Designing a nanobody against excinuclease ABC subunit C

A lysine, long, flexible and positively charged, sits on a helix of bacterial excinuclease ABC subunit C, at the site our nanobody is modelled to cover. Around it lie leucines, small alanines and a neighboring strand. Every structure and outcome here is computed, so what is said about binding is prediction rather than measurement.

The target sequence, which may be a single domain of the protein: MYYVYLIRSDAHAAQRYVGFTTDLKKRLAAHNAGKSLHTAKYRPWSLVSYHAFADKRRAQEFEHYLKSGSGKAFANKRFW

The starting nanobody: EVQLVESGGGLVQAGGSLRLSCVASGITLGDFSNAWYRQPPGNERDWVATISDDITYYADSVKGRFTVSRDNAKNTLYLQMNSLEPEDTATYYCWDVLSGIWGQGTLVTVSS

Predicted structure:
């Protein structure tokens, strides 16, 4: 399975991160352990939602969409 | 109601050991990651350790001395602290990634 996940900083609610992974549990643990430069500063990170796909291309397209202007508007209304 | 309750803190001499517990209610630990943080007096809250399944991570300052573990049957997170140093003096908090909640904290004081 391929995962697109949405995490939000516990202490800095405006800090949001959209990521892609094949191992969600490991990736979340790594973020909260400071193993990613993009997310280490605003630890801890809570899981807001995750989306599982059987098809890698579909997952990557969804990640790209959520990072686009229209996708951000959608995510602000539906997820965040 | 989701709660995390830390216990096991106290006063210990340098070189000593303590085991902290964090009992969860209203949620099940073990689905995702849990962490220990600590707040030294007059300082910011610092990350100590993270556990998810068989994966554990430690801050450099505690590596080799502290061990994080989880007992799913008891819904409890543990922190075994060995070779304690005065710099380990802090209030220790547990945290859960799904609920995003903190416990109330347990105070550890390490005297020289």
């Amino acid at each position: 399975m391929y995962y697109v996940y949405l995490i939000r900083s516990d202490a800095h609610a405006a800090q949001r991160y959209v990521g892609f992974t094949t191992d969600l549990k490991k990736r979340l643990a790594a973020h909260n352990a400071g193993k990613s430069l993009h997310t280490a500063k605003y630890r801890p990170w809570s899981l807001v939602s995750y989306h599982a796909f059987a098809d890698k291309r579909r997952a990557q397209e969804f990640e790209h969409y959520l990072k686009s202007g229209s996708g951000k508007a959608f995510a602000n209304k539906r997820f965040w | 109601e989701v709660q995390l309750v830390e216990s096991g803190g106290g006063l210990v001499q340098a070189g000593g050991s303590l085991r902290l517990s964090c009992v969860a209610s209203g949620i099940t630990l073990g689905d995702f990651s849990n962490a220990w943080y600590r707040q030294p007096p007059g300082n910011e809250r610092d990350w100590v350790a993270t556990i998810s399944d068989d994966i554990t991570y430690y801050a450099d300052s505690v590596k080799g001395r502290f061990t994080v573990s989880r007992d799913n049957a008891k819904n409890t997170l543990y922190l075994q602290m060995n070779s304690l140093e005065p710099e380990d003096t802090a209030t220790y908090y547990c945290w859960d990634v799904l609920s995003g909640i903190w416990g109330q904290g347990t105070l550890v004081t390490v005297s020289s």

Residues are numbered sequentially along each chain, not by an antibody scheme. In the starting model, the binder's CDR1 and CDR2 loops lie against the helix carrying the target's K25 and A29, while CDR3 meets the strand from W45 to L47. Each round makes one or more swaps in the running best and is compared with it.

Round 1. We begin with D to W at position 31, in CDR1, where the aspartate is linked to the target's K25 by a backbone hydrogen bond. The swap is predicted to diminish binding sharply. No reliable docked arrangement emerges, so there are no new contacts to read. Perhaps the loop cannot house a bulky indole, or misses the negative charge near the lysine.

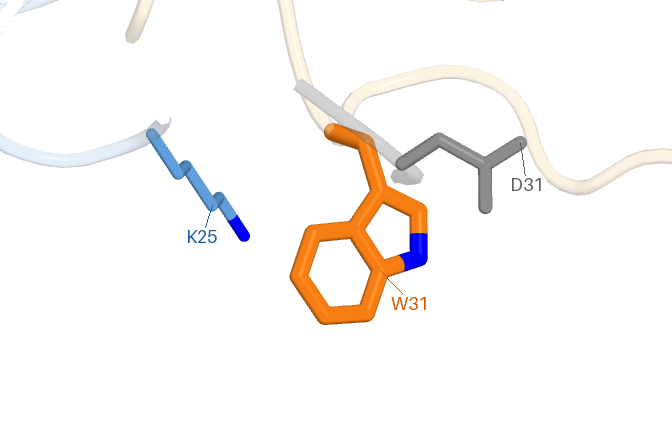
D to W at binder position 31 beside the target's K25, with the old side chain in gray, the new one in orange and target residues in blue. Throughout, dashed lines are the polar contacts of just the one model drawn; the text goes by what most predictions agree on, which may be fewer bonds.

Round 2. Next is T to K at position 56, a CDR2 residue with no lasting contact with the target. The score is essentially unchanged, and the starting design remains the running best. The lysine finds no steady partner either, which suggests that this side chain lies outside the interface.

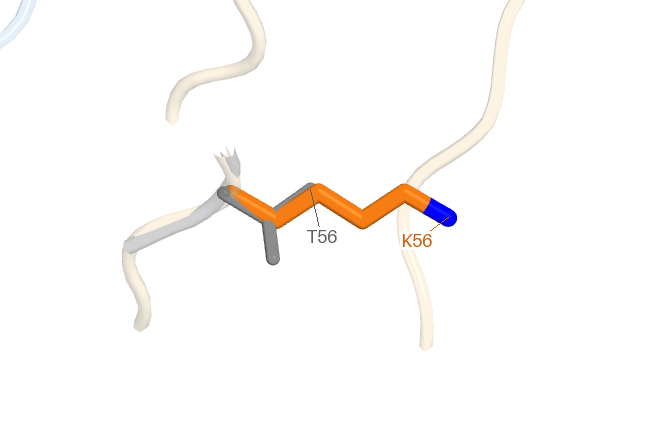
T to K at binder position 56, with no target residue near enough to draw.

Round 3. The swap is S to E at position 52, in CDR2, where the serine only grazes the target's K25 and A29. The result is inferior by the score and is dropped. Yet the glutamate rests against both residues and forms a salt bridge with K25. These contacts do not explain the loss, though the long side chain may fit awkwardly.

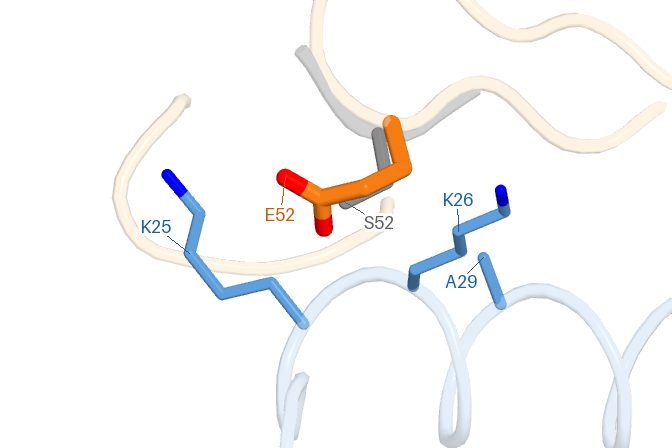
S to E at binder position 52, with the target's K25, K26 and A29.

Round 4. Two swaps come together: F to L at position 32 and S to T at position 52. The CDR1 phenylalanine nestles among the target's L24, K25, L28, L47 and Y50, while the serine brushes K25 and A29. The pair is far inferior by the score, and the complex cannot be modelled with confidence. Leucine may underfill the ring's hydrophobic patch, but the two effects cannot be separated.

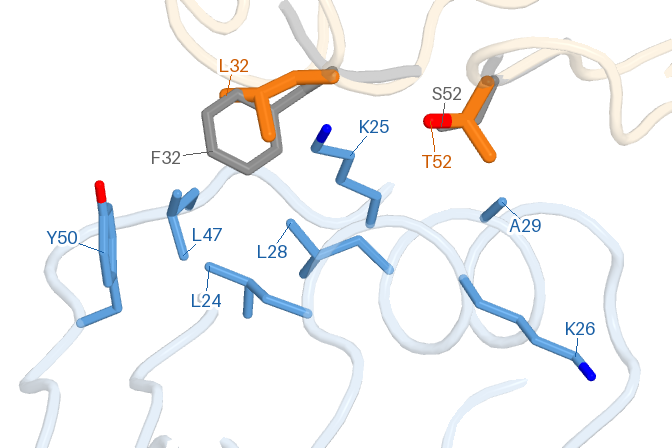
F to L at binder position 32 and S to T at position 52, with the target's L24, K25, L28, A29, L47 and Y50.

Round 5. Now comes Y to V at position 57. This CDR2 tyrosine lies across the target's A29, A30 and A33 and reaches K35. Predicted binding is greatly diminished, and the binder has no dependable placement. Alanines leave a shallow surface on a helix, which a broad ring can cover and a short valine probably cannot.

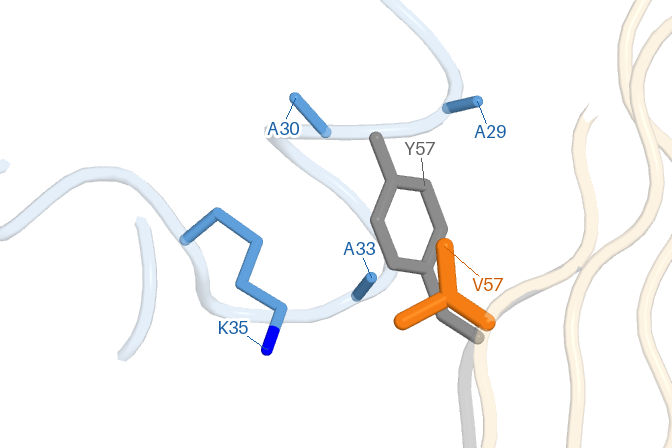
Y to V at binder position 57, with the target's A29, A30, A33 and K35.

Round 6. The swap is N to Q at position 34, in CDR1, where the asparagine makes no steady contact with the target. It is predicted to boost binding, and Q34 enters the running best. The glutamine also stays clear of the target, so contacts offer no explanation. An effect on the binder's own loop shape is possible.

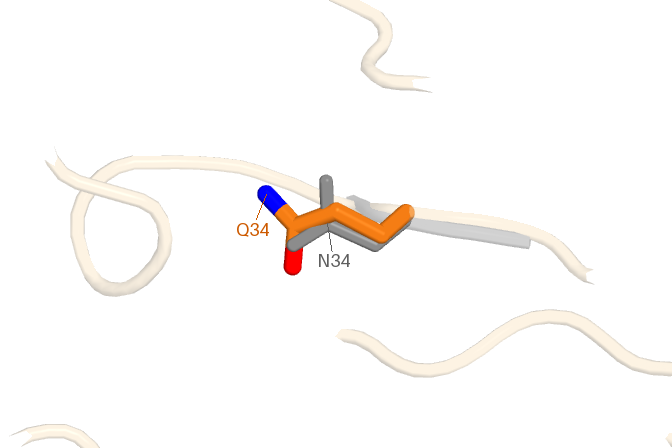
N to Q at binder position 34, with no target residue within drawing range.

Round 7. We turn to T to A at position 50, in CDR2. In the running best, the threonine leans on the target's A29 and hydrogen bonds to the backbone of its N32. By the score, the variant is inferior by a wide margin, with no trustworthy model of the complex. Alanine is probably too small to fill the space against the helix.

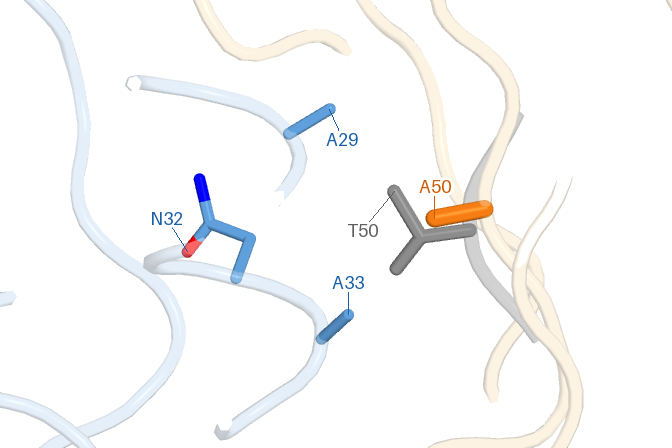
T to A at binder position 50, with the target's A29, N32 and A33.

Round 8. The swap is L to G at position 98, a CDR3 residue resting against the target's L47. Predicted binding holds about level, and the running best stays. Glycine hardly reaches L47. Elsewhere, the backbone hydrogen bond to the target's K25 moves from the binder's D31 to G30, and its F32 loses touch with that lysine. The leucine's contact appears dispensable.

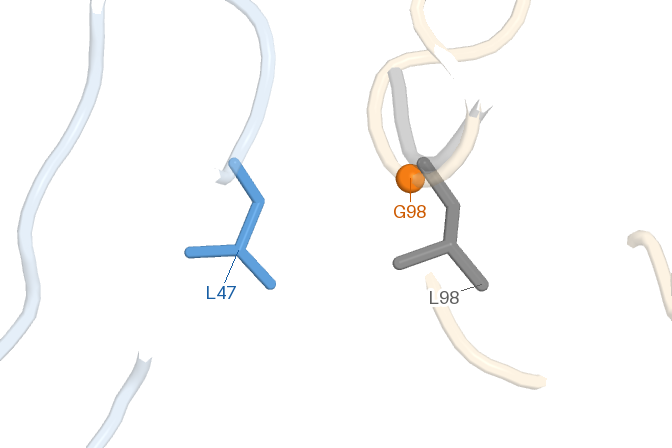
L to G at binder position 98, beside the target's L47.

Round 9. At the same spot we try L to W at position 98, again replacing the leucine that meets the target's L47. This swap is predicted to diminish binding and is set aside. Tryptophan reaches both L47 and Y50 of the target, but the binder's F32 comes away from K25, and its framework W47 from R43. The large ring may gain its contact by nudging the rest of the binder out of place.

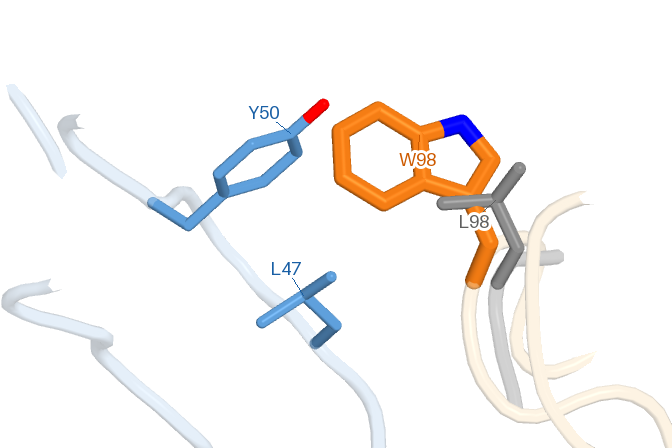
L to W at binder position 98, with the target's L47 and Y50.

Round 10. The swap is S to D at position 52, where the serine still makes only glancing contact with the target's K25 and A29. The design is superior by the score, and D52 joins Q34 in the running best. Aspartate settles against K25 and forms a salt bridge, while the binder's G30 gains a backbone hydrogen bond to the same lysine. Glutamate also made the bridge, so length seems to matter: the shorter acid may supply the charge without crowding the helix.

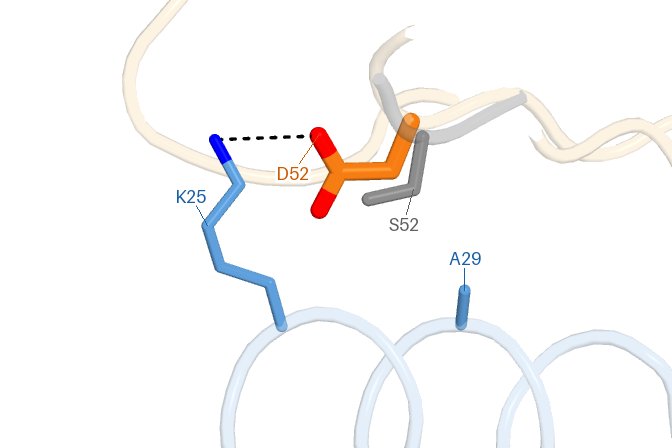
S to D at binder position 52, with the target's K25 and A29.

Round 11. Next is G to D at position 30, the CDR1 glycine with that backbone hydrogen bond to the target's K25. The variant is inferior by the score and is not kept. The bond survives and no salt bridge is added, so the contacts leave the result unexplained. The loop may prefer backbone angles that come easily only to glycine.

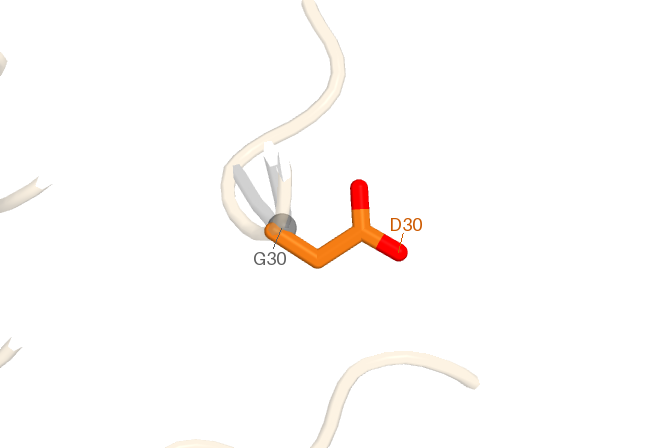
G to D at binder position 30, with no target residue close enough to show.

Round 12. The swap is I to K at position 55, where the CDR2 isoleucine lies against the target's K26. It is predicted to diminish binding severely. The new lysine has no stable contact. The binder's W47 and T50 gain hydrogen bonds to the backbone of the target's N32, but its D52 and G30 lose their bonds to K25, and its Y57 slips off A30. Repulsion from the target's K25 and K26 is a plausible cause, along with the lost hydrophobic contact.

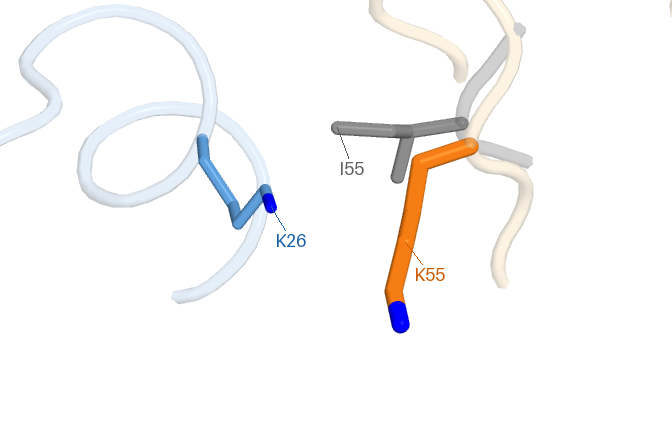
I to K at binder position 55, beside the target's K26.

Round 13. We try F to Y at position 32, adding a hydroxyl to the ring that sits among the target's L24, K25, L28, L47 and Y50. The outcome is far inferior by the score. Tyrosine keeps the helix contacts but loses L47 and Y50 on the strand side, and the binder's G30 no longer bonds to K25. Small gains at the binder's T50 and L98 do not compensate. The patch seems to have no comfortable place for a polar tip.

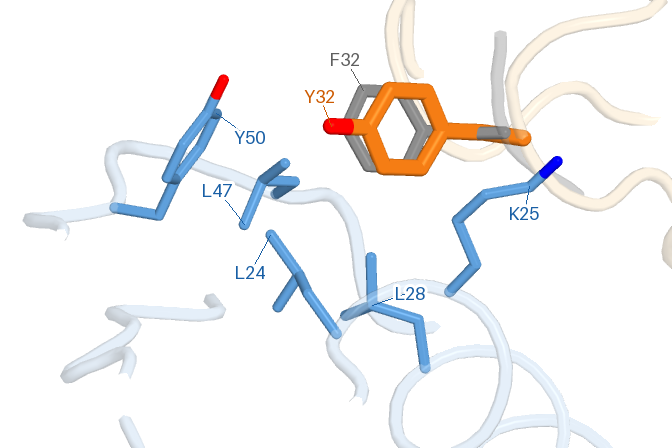
F to Y at binder position 32, with the target's L24, K25, L28, L47 and Y50.

Round 14. This round pairs Y to N at position 57 with V to T at position 97. The tyrosine covers the target's A29, A30, A33 and K35, while the CDR3 valine touches S46 and makes a backbone-to-backbone hydrogen bond with L47. Together the swaps are predicted to diminish binding greatly, and the docking becomes uncertain. Losing the ring could be enough, as round 5 suggests, but the threonine's share is unknown.

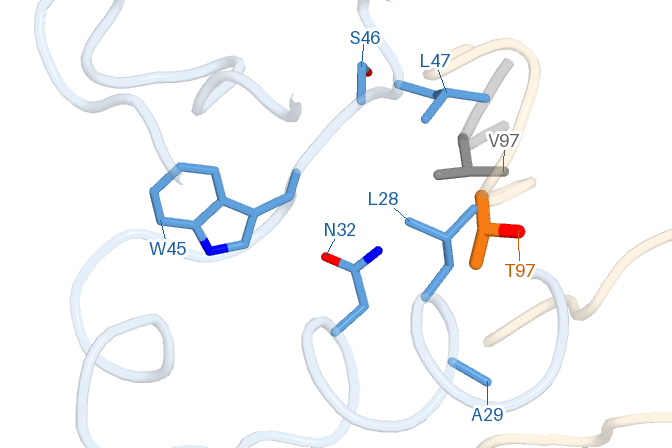
V to T at binder position 97, with target residues including W45, S46 and L47.

Round 15. The swap is W to N at position 95. This CDR3 tryptophan spans the target's N32, P44, W45 and S46, joining helix, loop and strand. The variant proves far inferior by the score and yields no convincing complex. A small polar amide probably cannot replace the indole's broad, flat surface.

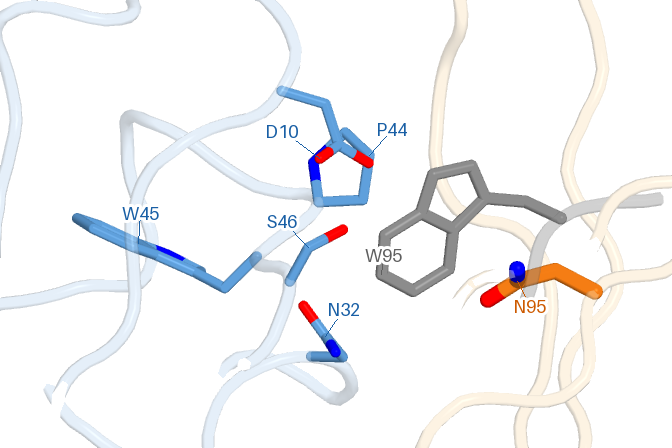
W to N at binder position 95, with the target's D10, N32, P44, W45 and S46.

Round 16. Now comes S to T at position 33, a CDR1 serine touching the target's A29. Predicted binding is diminished, so the serine stays. Threonine keeps the contact and adds a hydrogen bond to the backbone of A29, and the binder's W47 and T50 bond to the backbone of the target's N32. However, the binder's G30 loses its bond to K25, and its W102 loses one to D10. The extra methyl may shift the binder enough to cost more than it gains.

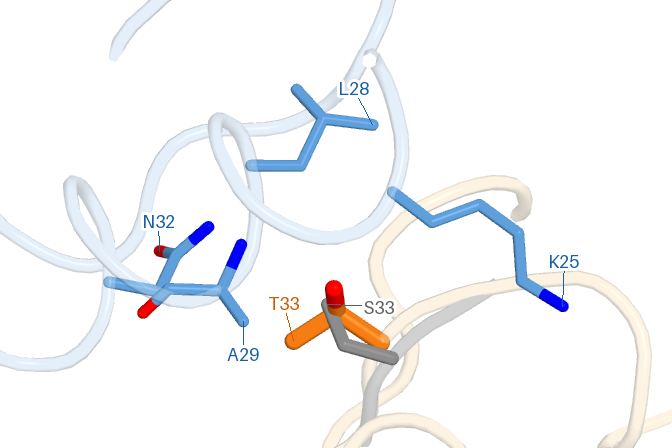
S to T at binder position 33, with the target's K25, L28, A29 and N32.

Round 17. Two swaps arrive together: T to V at position 50 and L to V at position 98. In the running best, the threonine rests on the target's A29 and the leucine just skims L47. The pair is predicted to boost binding, and both are carried forward. V50 contacts the target's A29, N32 and A33, while V98 stays marginal. Valine has threonine's shape with a methyl in place of the hydroxyl, which may suit this alanine-rich surface, but neither swap is tested alone.

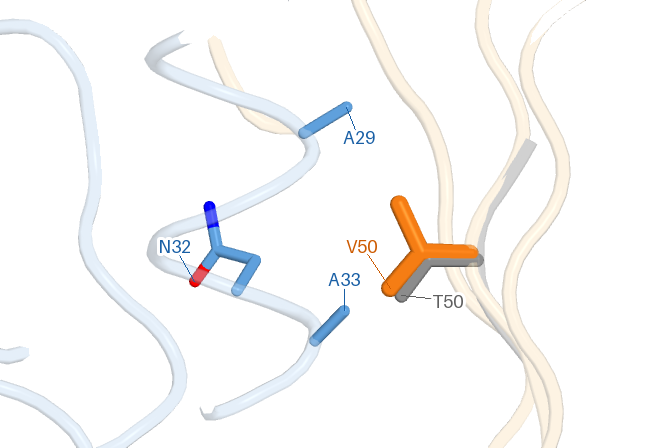
T to V at binder position 50, with the target's A29, N32 and A33.

Round 18. We combine S to T at position 33 with Y to Q at position 57. The serine touches the target's A29, and the tyrosine stretches over A29, A30, A33 and K35. By the score, the combination is heavily inferior. Threonine keeps A29, but glutamine holds only A33 and K35, and the binder's R70 is no longer near the like-charged K25. Reduced coverage of the helix is a likely cost, though the threonine, unfavorable alone in round 16, may contribute.

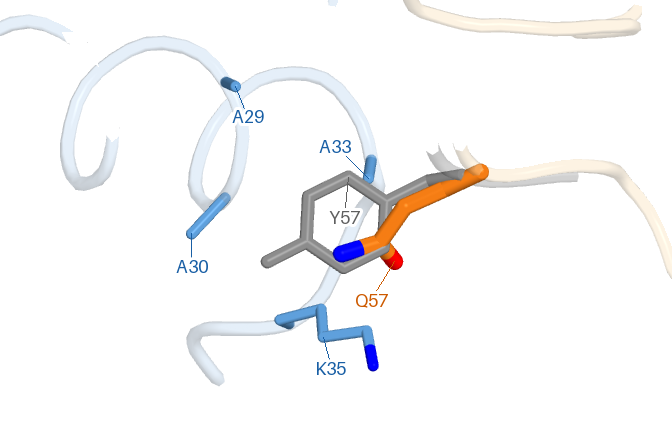
Y to Q at binder position 57, with the target's A29, A30, A33 and K35.

Round 19. The swap is F to P at position 32, replacing the ring set against the target's L24, K25, L28, L47 and Y50. It is predicted to diminish binding drastically, and no credible bound arrangement is found. Proline offers much less surface and restricts the backbone, so it may both vacate the patch and distort CDR1.

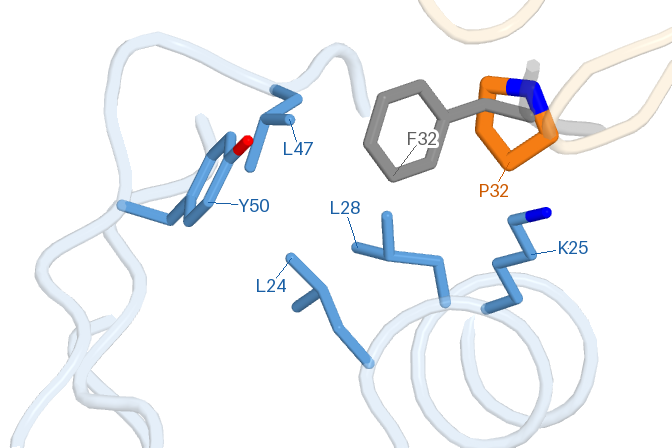
F to P at binder position 32, with the target's L24, K25, L28, L47 and Y50.

The best design overall comes from round 17 and carries Q34, V50, D52 and V98. It is far superior to the start by the score, and its interface is predicted with confidence.

Its sequence: EVQLVESGGGLVQAGGSLRLSCVASGITLGDFSQAWYRQPPGNERDWVAVIDDDITYYADSVKGRFTVSRDNAKNTLYLQMNSLEPEDTATYYCWDVVSGIWGQGTLVTVSS

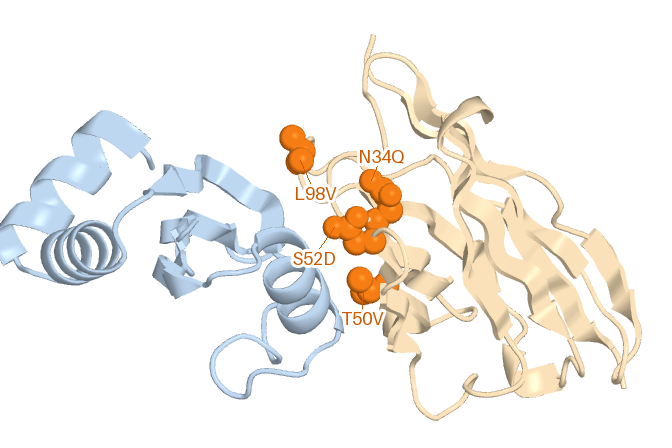
The whole final complex, with the target in pale blue, the binder in pale orange and the side chains that differ from the start as orange spheres.

So what does this target want from a binder? The predictions favor three aromatic anchors: F32 in the patch formed by the target's L24, L28, L47 and Y50, Y57 across the alanines of the helix, and W95 between helix and strand. Every variant that replaces one of them scores far lower. Around these, the binder's V97 pairs its backbone with the target's L47, and its framework Y37, W47 and W102 make supporting contacts.

Near the target's K25, the predictions favor a short acid at position 52. In the final model the binder's D52 and D53 both form salt bridges with that lysine, and D31 keeps its backbone hydrogen bond. Against the helix, the favored residues are isoleucine at 55, serine at 33 and a branched side chain at 50, where valine does well alongside V98. Glutamine at 34 and glycine at 30 are preferred for reasons the contacts do not reveal.

The computed results argue against lysine at 55, glutamate at 52, alanine at 50, a hydroxyl on the ring at 32 and tryptophan at 31 or 98. Several variants gain a hydrogen bond or salt bridge and still score lower, so the predictions favor side chains that fit this surface while leaving the existing contacts in place.